Mutations in a helical minibinder against an NlpC/P60 family protein

A surface built mostly from loops, with tyrosine rings set among small polar side chains, asks a binder to cover aromatic faces while replacing the hydrogen bonds that polar groups make to water. This was the problem posed by a site on an NlpC/P60 family protein from Micrococcaceae. All structures and binding outcomes described here were computed rather than measured.

Target sequence: MAPKPPKQTPKPKPKPAPESVTPQSSRSYNAAISWAHQIANDNSKGYIYGANGPSNYDCSSFTQTAYSKSGISLPRTSSAQYAAAPTKVPLSQLRRGDLVFSSSNGGRSFYHVAIYLGGGQVLHARNPSSGISVTPLSWVNNLHSSAGRY

Starting 93-residue binder: QDRERRFLRKMQRLLRRAAREAGSSAEQQQLLAQLQQDHQQMFRAFQRPMRGLTSEAEQEELLENALQQMQWEYEDYQQRVRRAQRRERRRQQ

Modelled complex:
């Protein structure tokens, strides 16, 4: 496992992406990602295993809640979120709004999920000490080779 | 209950190994303390009733995910301890 760099990750300001007008991308992740940044910037919000909000989340309840703001219903667990994603995409084709996953058993189940922001960055509820933050994608360990696209 | 006990057994096993692997330097002891805190905070979640809409199957899956995350945190800790030990050996030369 590659060690994580000690460098402090700059907190990106959310930039509203232009919504696509094509039929395949009429869906917008702007509300989900805006909400996720708001939570990440709120020091009263944090990570608690099994929590479902409104003050604390785990990795998959965070994505579930975020995507509900864009009208996208995700199942509760990270493995179910992977399975239910209508499109699986290789990491070389990641786009803003894709979900990336961690697995230590070859993709049989997934213990972590994060929101890809573009530019090699993810936004996720990480663990109790790190809370909810933006990090480089390279900090996501055991990254599965396929992402989920809703 | 049973999920709480399963988490506790794995946590104790990993934290005993972690304690044996860390040297006495401040950096290594800080890494150990952080791992202990992260695992213990996650364990506290199993000591409370899980609220909301989580079915028995979902609770079991959340446990399996937590066990995987606990394992990963330990492996990340090992790598950081090894890096710290290499840096400290170089300073002694």
């Amino acid at each position: 496992m590659a060690p994580k760099p000690p460098k402090q990750t700059p907190k990106p300001k959310p930039k509203p992406a232009p919504e696509s007008v094509t039929p395949q991308s009429s869906r917008s992740y702007n509300a989900a990602i805006s909400w996720a940044h708001q939570i990440a910037n709120d020091n009263s919000k944090g990570y608690i295993y099994g929590a479902n909000g409104p003050s604390n989340y785990d990795c998959s309840s965070f994505t579930q809640t975020a995507y509900s703001k864009s009208g996208i219903s995700l199942p509760r667990t990270s493995s179910a979120q992977y399975a239910a994603a209508p499109t699986k995409v290789p990491l070389s084709q990641l786009r803003r709004g894709d979900l990336v996953f961690s697995s230590s058993n070859g993709g049989r189940s997934f213990y972590h999920v994060a929101i890809y922001l573009g530019g090699g960055q993810v936004l996720h509820a990480r663990n109790p000490s790190s809370g909810i933050s933006v990090t480089p994608l390279s900090w996501v360990n055991n990254l599965h080779s396929s992402a989920g696209r809703y | 209950q049973d999920r709480e006990r399963r988490f506790l057994r794995k946590m104790q096993r990993l934290l005993r190994r972690a304690a044996r692997e860390a040297g006495s330097s401040a950096e290594q002891q800080q890494l150990l303390a952080q791992l202990q805190q992260d695992h213990q905070q996650m364990f506290r979640a199993f000591q409370r009733p899980m609220r909301g809409l989580t079915s028995e199957a979902e609770q079991e899956e959340l446990l399996e995910n937590a066990l995987q995350q606990m394992q990963w945190e330990y492996e990340d800790y090992q790598q950081r301890v090894r890096r710290a030990q290499r840096r400290e050996r170089r300073r002694q030369q």

The binder initially engaged through its second and third helices. Its Ala45, Phe46, Met50, Leu62 and Ala66 gathered around target Tyr49, while its Asn65, Gln68, Gln69 and Trp72 lay against target Tyr111. Each trial mutated the baseline, meaning the best binder so far, and was judged against it.

Trial 1, M42K, was disfavored by the calculation. Binder Met42 had only grazed target Tyr49 and Pro128, yet the mutant could not be placed reliably. A charge may have been unwelcome beside these rings.

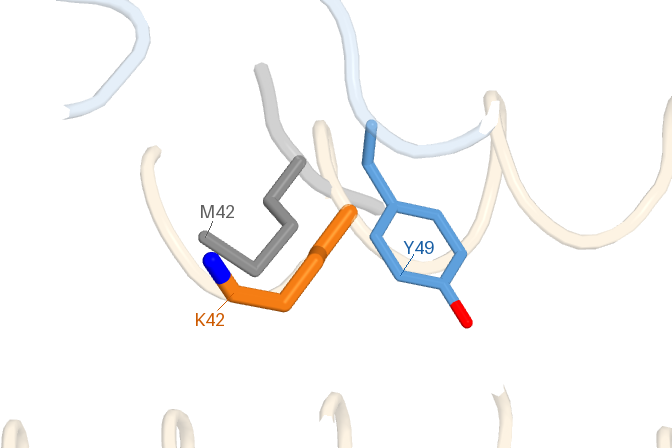
Binder mutation M42K near target Tyr49, with the old side chain gray, the new one orange and the target blue. These views use one predicted model apiece and draw its polar contacts as dashes; only those that persist from model to model count as bonds in the text.

Trial 2, M42K+L62F+R80E, came out behind in the prediction. Binder Leu62 had rested against target Tyr49, Arg76 and Thr77, whereas binder Arg80 had no steady partner. Again no dependable pose emerged, and since M42K alone had that effect, the other mutations could not be judged.

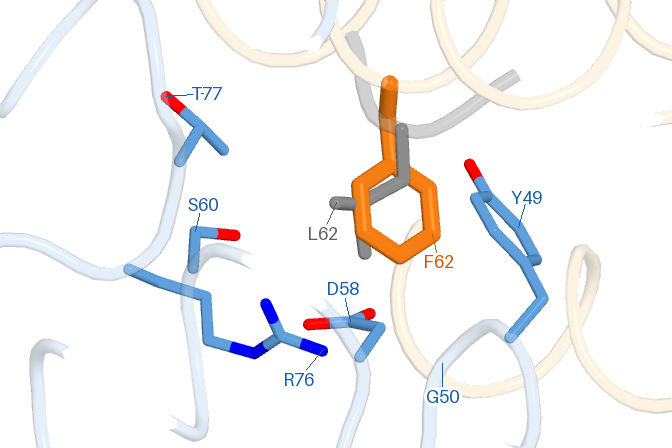
L62F with target Tyr49, Gly50, Arg76 and Thr77.

In trial 3, Q41F+N65M+Q68W, predicted affinity was lower. Binder Gln41 had touched target Pro128, and the amides at 65 and 68 had hydrogen-bonded to target Ser78, Ser104, Ser109 and the Phe110 backbone. Hydrophobic replacements may have left these groups unsatisfied, but the pose was too uncertain to tell.

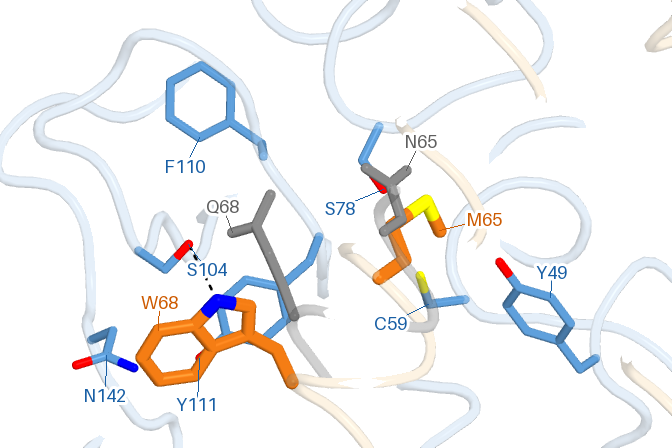
Q68W+N65M with target Ser78, Ser104, Phe110 and Tyr111.

Trial 4, W72D, was strongly favored by the calculation. Like the tryptophan, the aspartate lay against target Tyr111 and Asn141, but it added a hydrogen bond to Tyr111. A compact acceptor probably suited this polar patch better than a bulky indole. Binder Met42 also settled against target Pro128, although binder Gln68 lost its bond to target Ser109. This design became the baseline.

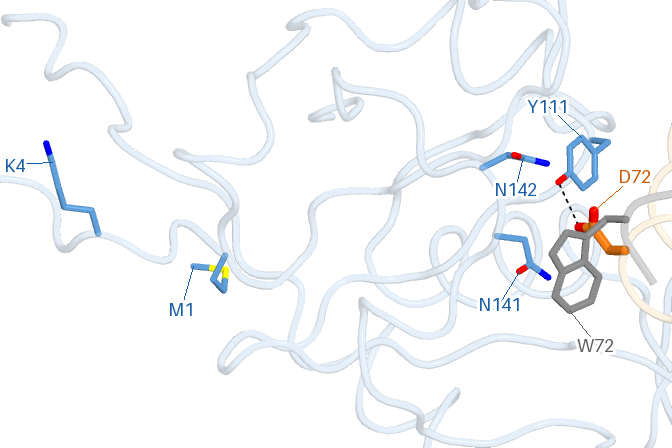
W72D with target Tyr111, Asn141 and Asn142.

With E58Y, in trial 5, the modelled interface deteriorated sharply. The glutamate had lain against target Arg76 and Thr77, whereas the tyrosine scarcely reached Thr77. The binder shifted, and its Gln41 and Met42 left target Pro128. Losing an acid beside an arginine may have contributed.

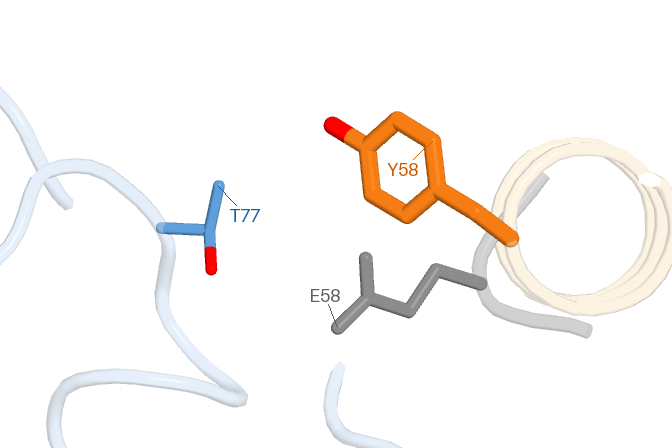
E58Y with target Thr77, the old binder superimposed on the new pose.

Trial 6, E61S, was expected to reduce affinity. The glutamate had hydrogen-bonded to target Thr77 and Ser79. Serine still touched Thr77 but made none of those bonds, presumably because it was too short.

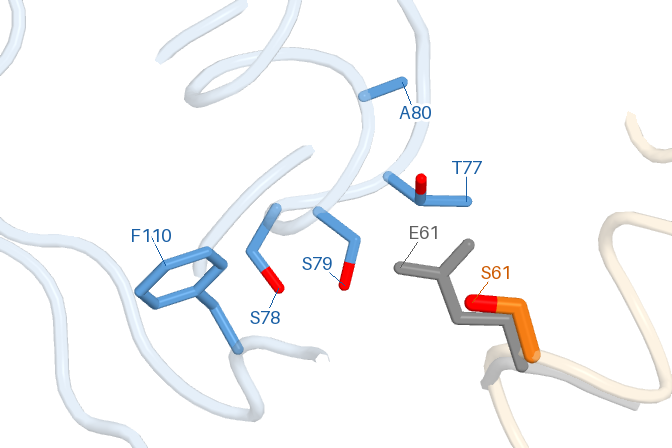
E61S with target Thr77, Ser78 and Ser79.

The calculation disfavored D72T in trial 7. Threonine kept the hydrogen bond to target Tyr111 and the contact with target Asn141, but no longer packed against the tyrosine. The hydrogen bond alone therefore seemed insufficient to explain the value of aspartate.

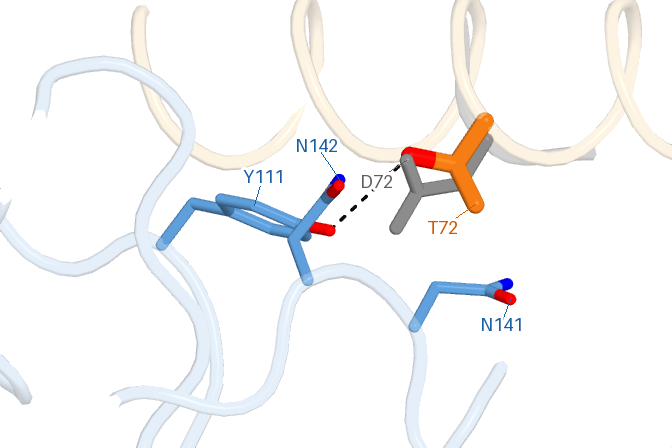
D72T with target Tyr111, Asn141 and Asn142.

Trial 8, M50L+N65H+D72S, came out far behind in the prediction. Binder His65 traded a hydrogen bond with target Ser78 for bonds to target His112 and the Arg126 backbone. However, binder Leu50 only skimmed target Tyr49 and Gly50, and binder Ser72 bonded to target Asn141 but left Tyr111. The losses at both tyrosines may have outweighed the new bonds.

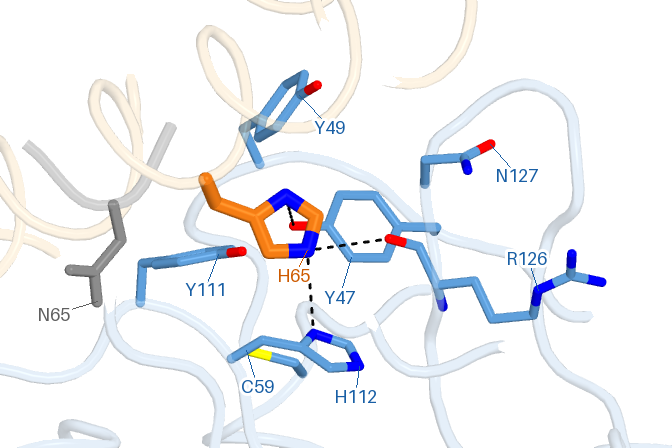
N65H with target Tyr111, His112, Arg126 and Asn127.

For trial 9, E58D+N65D+D72E, predicted affinity was much lower. Position 58 kept its contacts, but binder Asp65 lost the bond to target Ser78, and binder Glu72 held target Tyr111 while losing Asn141. Backbone-mediated bonds to target Asn52 and Ser79 also disappeared. No single mutation could be blamed.

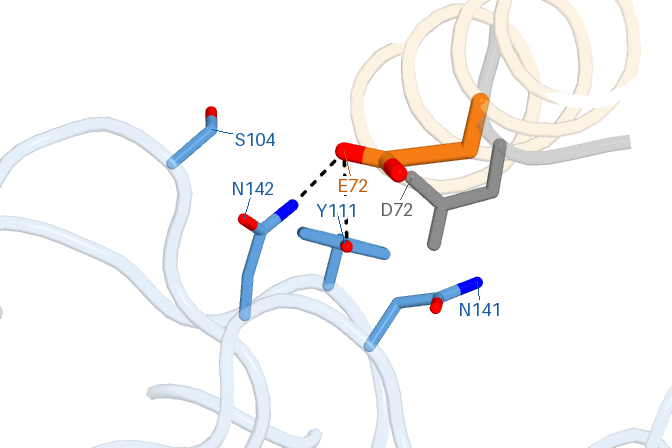
D72E with target Ser104, Tyr111 and Asn141.

In trial 10, M42L+N65D+Q68D, the modelled interface improved. The pose shifted, with binder Leu42 meeting target Tyr49 instead of Pro128, and binder Asp65 bonding to that tyrosine instead of target Ser78. Binder Asp68 preserved the bond to target Ser104. The binder's unchanged Asp76 gained a salt bridge to target Arg126 and a hydrogen bond to Asn127, and its Asp72 gained one to target Asn141. These plausibly offset losses such as the contact between binder Phe46 and target Tyr49. All three mutations entered the baseline, their separate contributions unresolved.

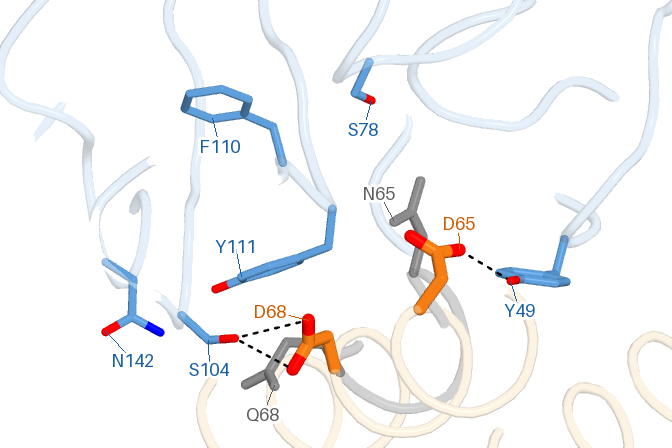
Q68D+N65D with target Tyr49, Ser78, Ser104 and Tyr111.

Trial 11, Q41V+A45G+D72N, was heavily disfavored by the calculation. Valine maintained contact with target Pro128, but glycine, lacking alanine's methyl group, hardly met target Tyr49. Binder Asn72 lost the hydrogen bonds to target Tyr111 and Asn141, and the pose moved. A neutral amide may have been a poor substitute for the carboxylate, though that change was not isolated.

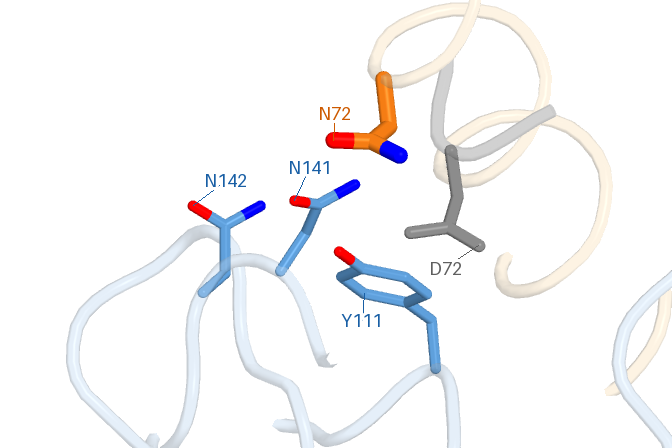
D72N with target Tyr111, Asn141 and Asn142.

Trial 12, P49L+E75L+Q92A, came out ahead in the prediction. Binder Pro49 had lacked a steady contact, whereas leucine reached target Tyr49, against which binder Ala66 now also packed. Binder Leu75 rested on target Asn141, which the glutamate had only brushed. Position 92 made no steady contact before or after, so added nonpolar coverage by the leucines was the likeliest explanation. All three were carried into the baseline.

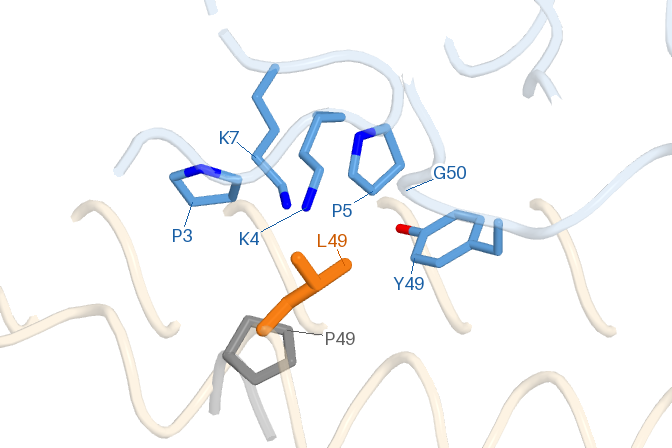
Binder P49L with target Tyr49, Gly50 and N-terminal residues including Pro5.

In trial 13, D68Q+D72E+L75E was expected to reduce affinity greatly. The longer side chains at 68 and 72 kept the same partners, while binder Glu75 largely withdrew from target Asn141. These modest contact changes did not explain the size of the decline.

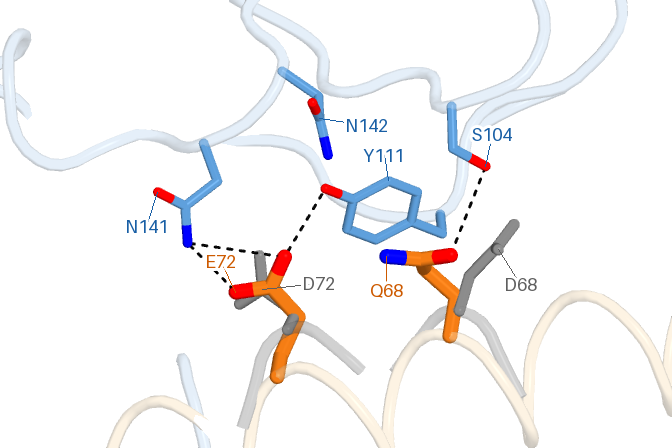
D72E+D68Q with target Ser104, Tyr111 and Asn141.

With Q41N+L42F+A66K, in trial 14, the modelled interface deteriorated markedly. Binder Asn41 lost target Pro128. Binder Phe42 still met target Tyr49, but the pose shifted, and binder positions 45, 62 and 66 all lost their packing on that ring. A long, charged lysine may not have fitted where alanine had.

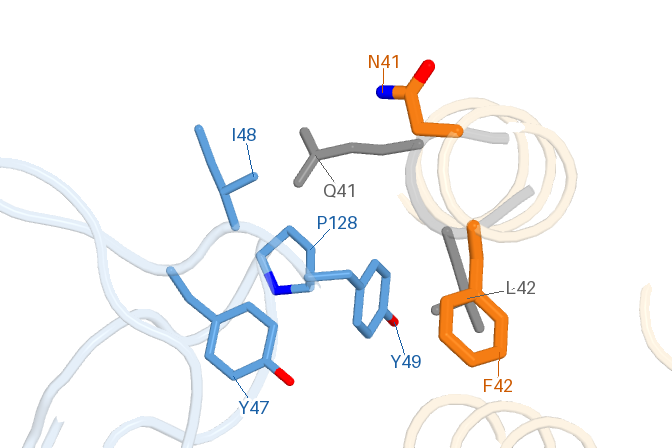
Q41N+L42F with target Tyr47, Ile48, Tyr49 and Pro128.

Trial 15, D38V+E73L+L75Q, gave lower predicted affinity. Binder Val38 retained contact with target Pro128 but could not reproduce the aspartate's hydrogen bonds to the side chain and backbone of target Ser129. Binder Leu73 still touched target Asn127, while binder Gln75 only grazed target Asn141. The loss at either 38 or 75 could have contributed.

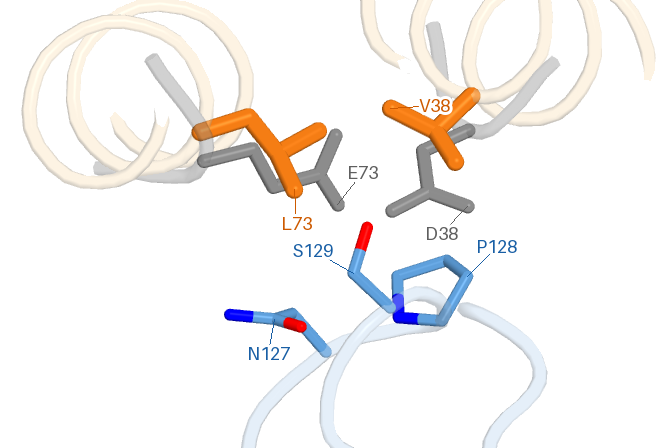
D38V+E73L with target Asn127, Pro128 and Ser129.

The best design was that of trial 12, carrying M42L+P49L+N65D+Q68D+W72D+E75L+Q92A. It came out far ahead of the starting binder in the prediction, with a confidently modelled interface.

Final sequence: QDRERRFLRKMQRLLRRAAREAGSSAEQQQLLAQLQQDHQQLFRAFQRLMRGLTSEAEQEELLEDALDQMQDEYLDYQQRVRRAQRRERRRAQ

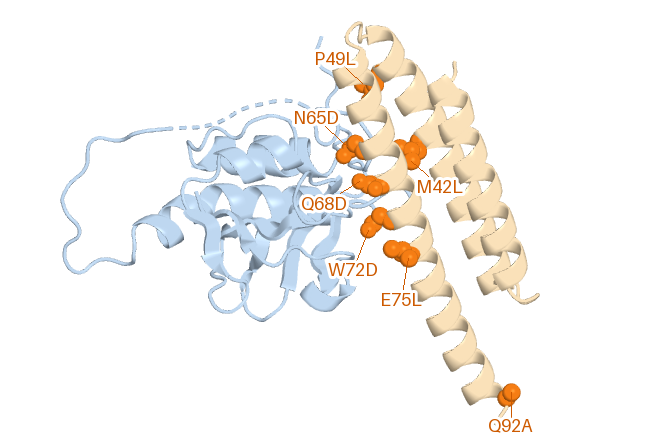
The final complex, with the target pale blue, the binder pale orange and side chains differing from the start as orange spheres.

Overall, the predictions favored treating the two main target tyrosines differently. Target Tyr49 was surrounded by aliphatic binder residues (Leu42, Ala45, Leu49, Leu62 and Ala66), with a hydrogen bond from binder Asp65. The target patch of Tyr111, Ser104 and Asn141 was matched by short carboxylates at binder positions 68 and 72, flanked by leucine at 75. Only Asp72 was supported among these by single mutations. Further polar links joined binder Asp38 to target Ser129, binder Gln69 to target Tyr47 and binder Asp76 to target Arg126.

The predictions argued against lysine at binder position 42 and tryptophan or threonine at 72, and, in the earlier pose, against tyrosine at 58 or serine at 61. On the weaker evidence of combined mutations, they also discouraged glycine at 45, lysine at 66, valine at 38, glutamate or glutamine at 75, and serine, asparagine or glutamate at 72.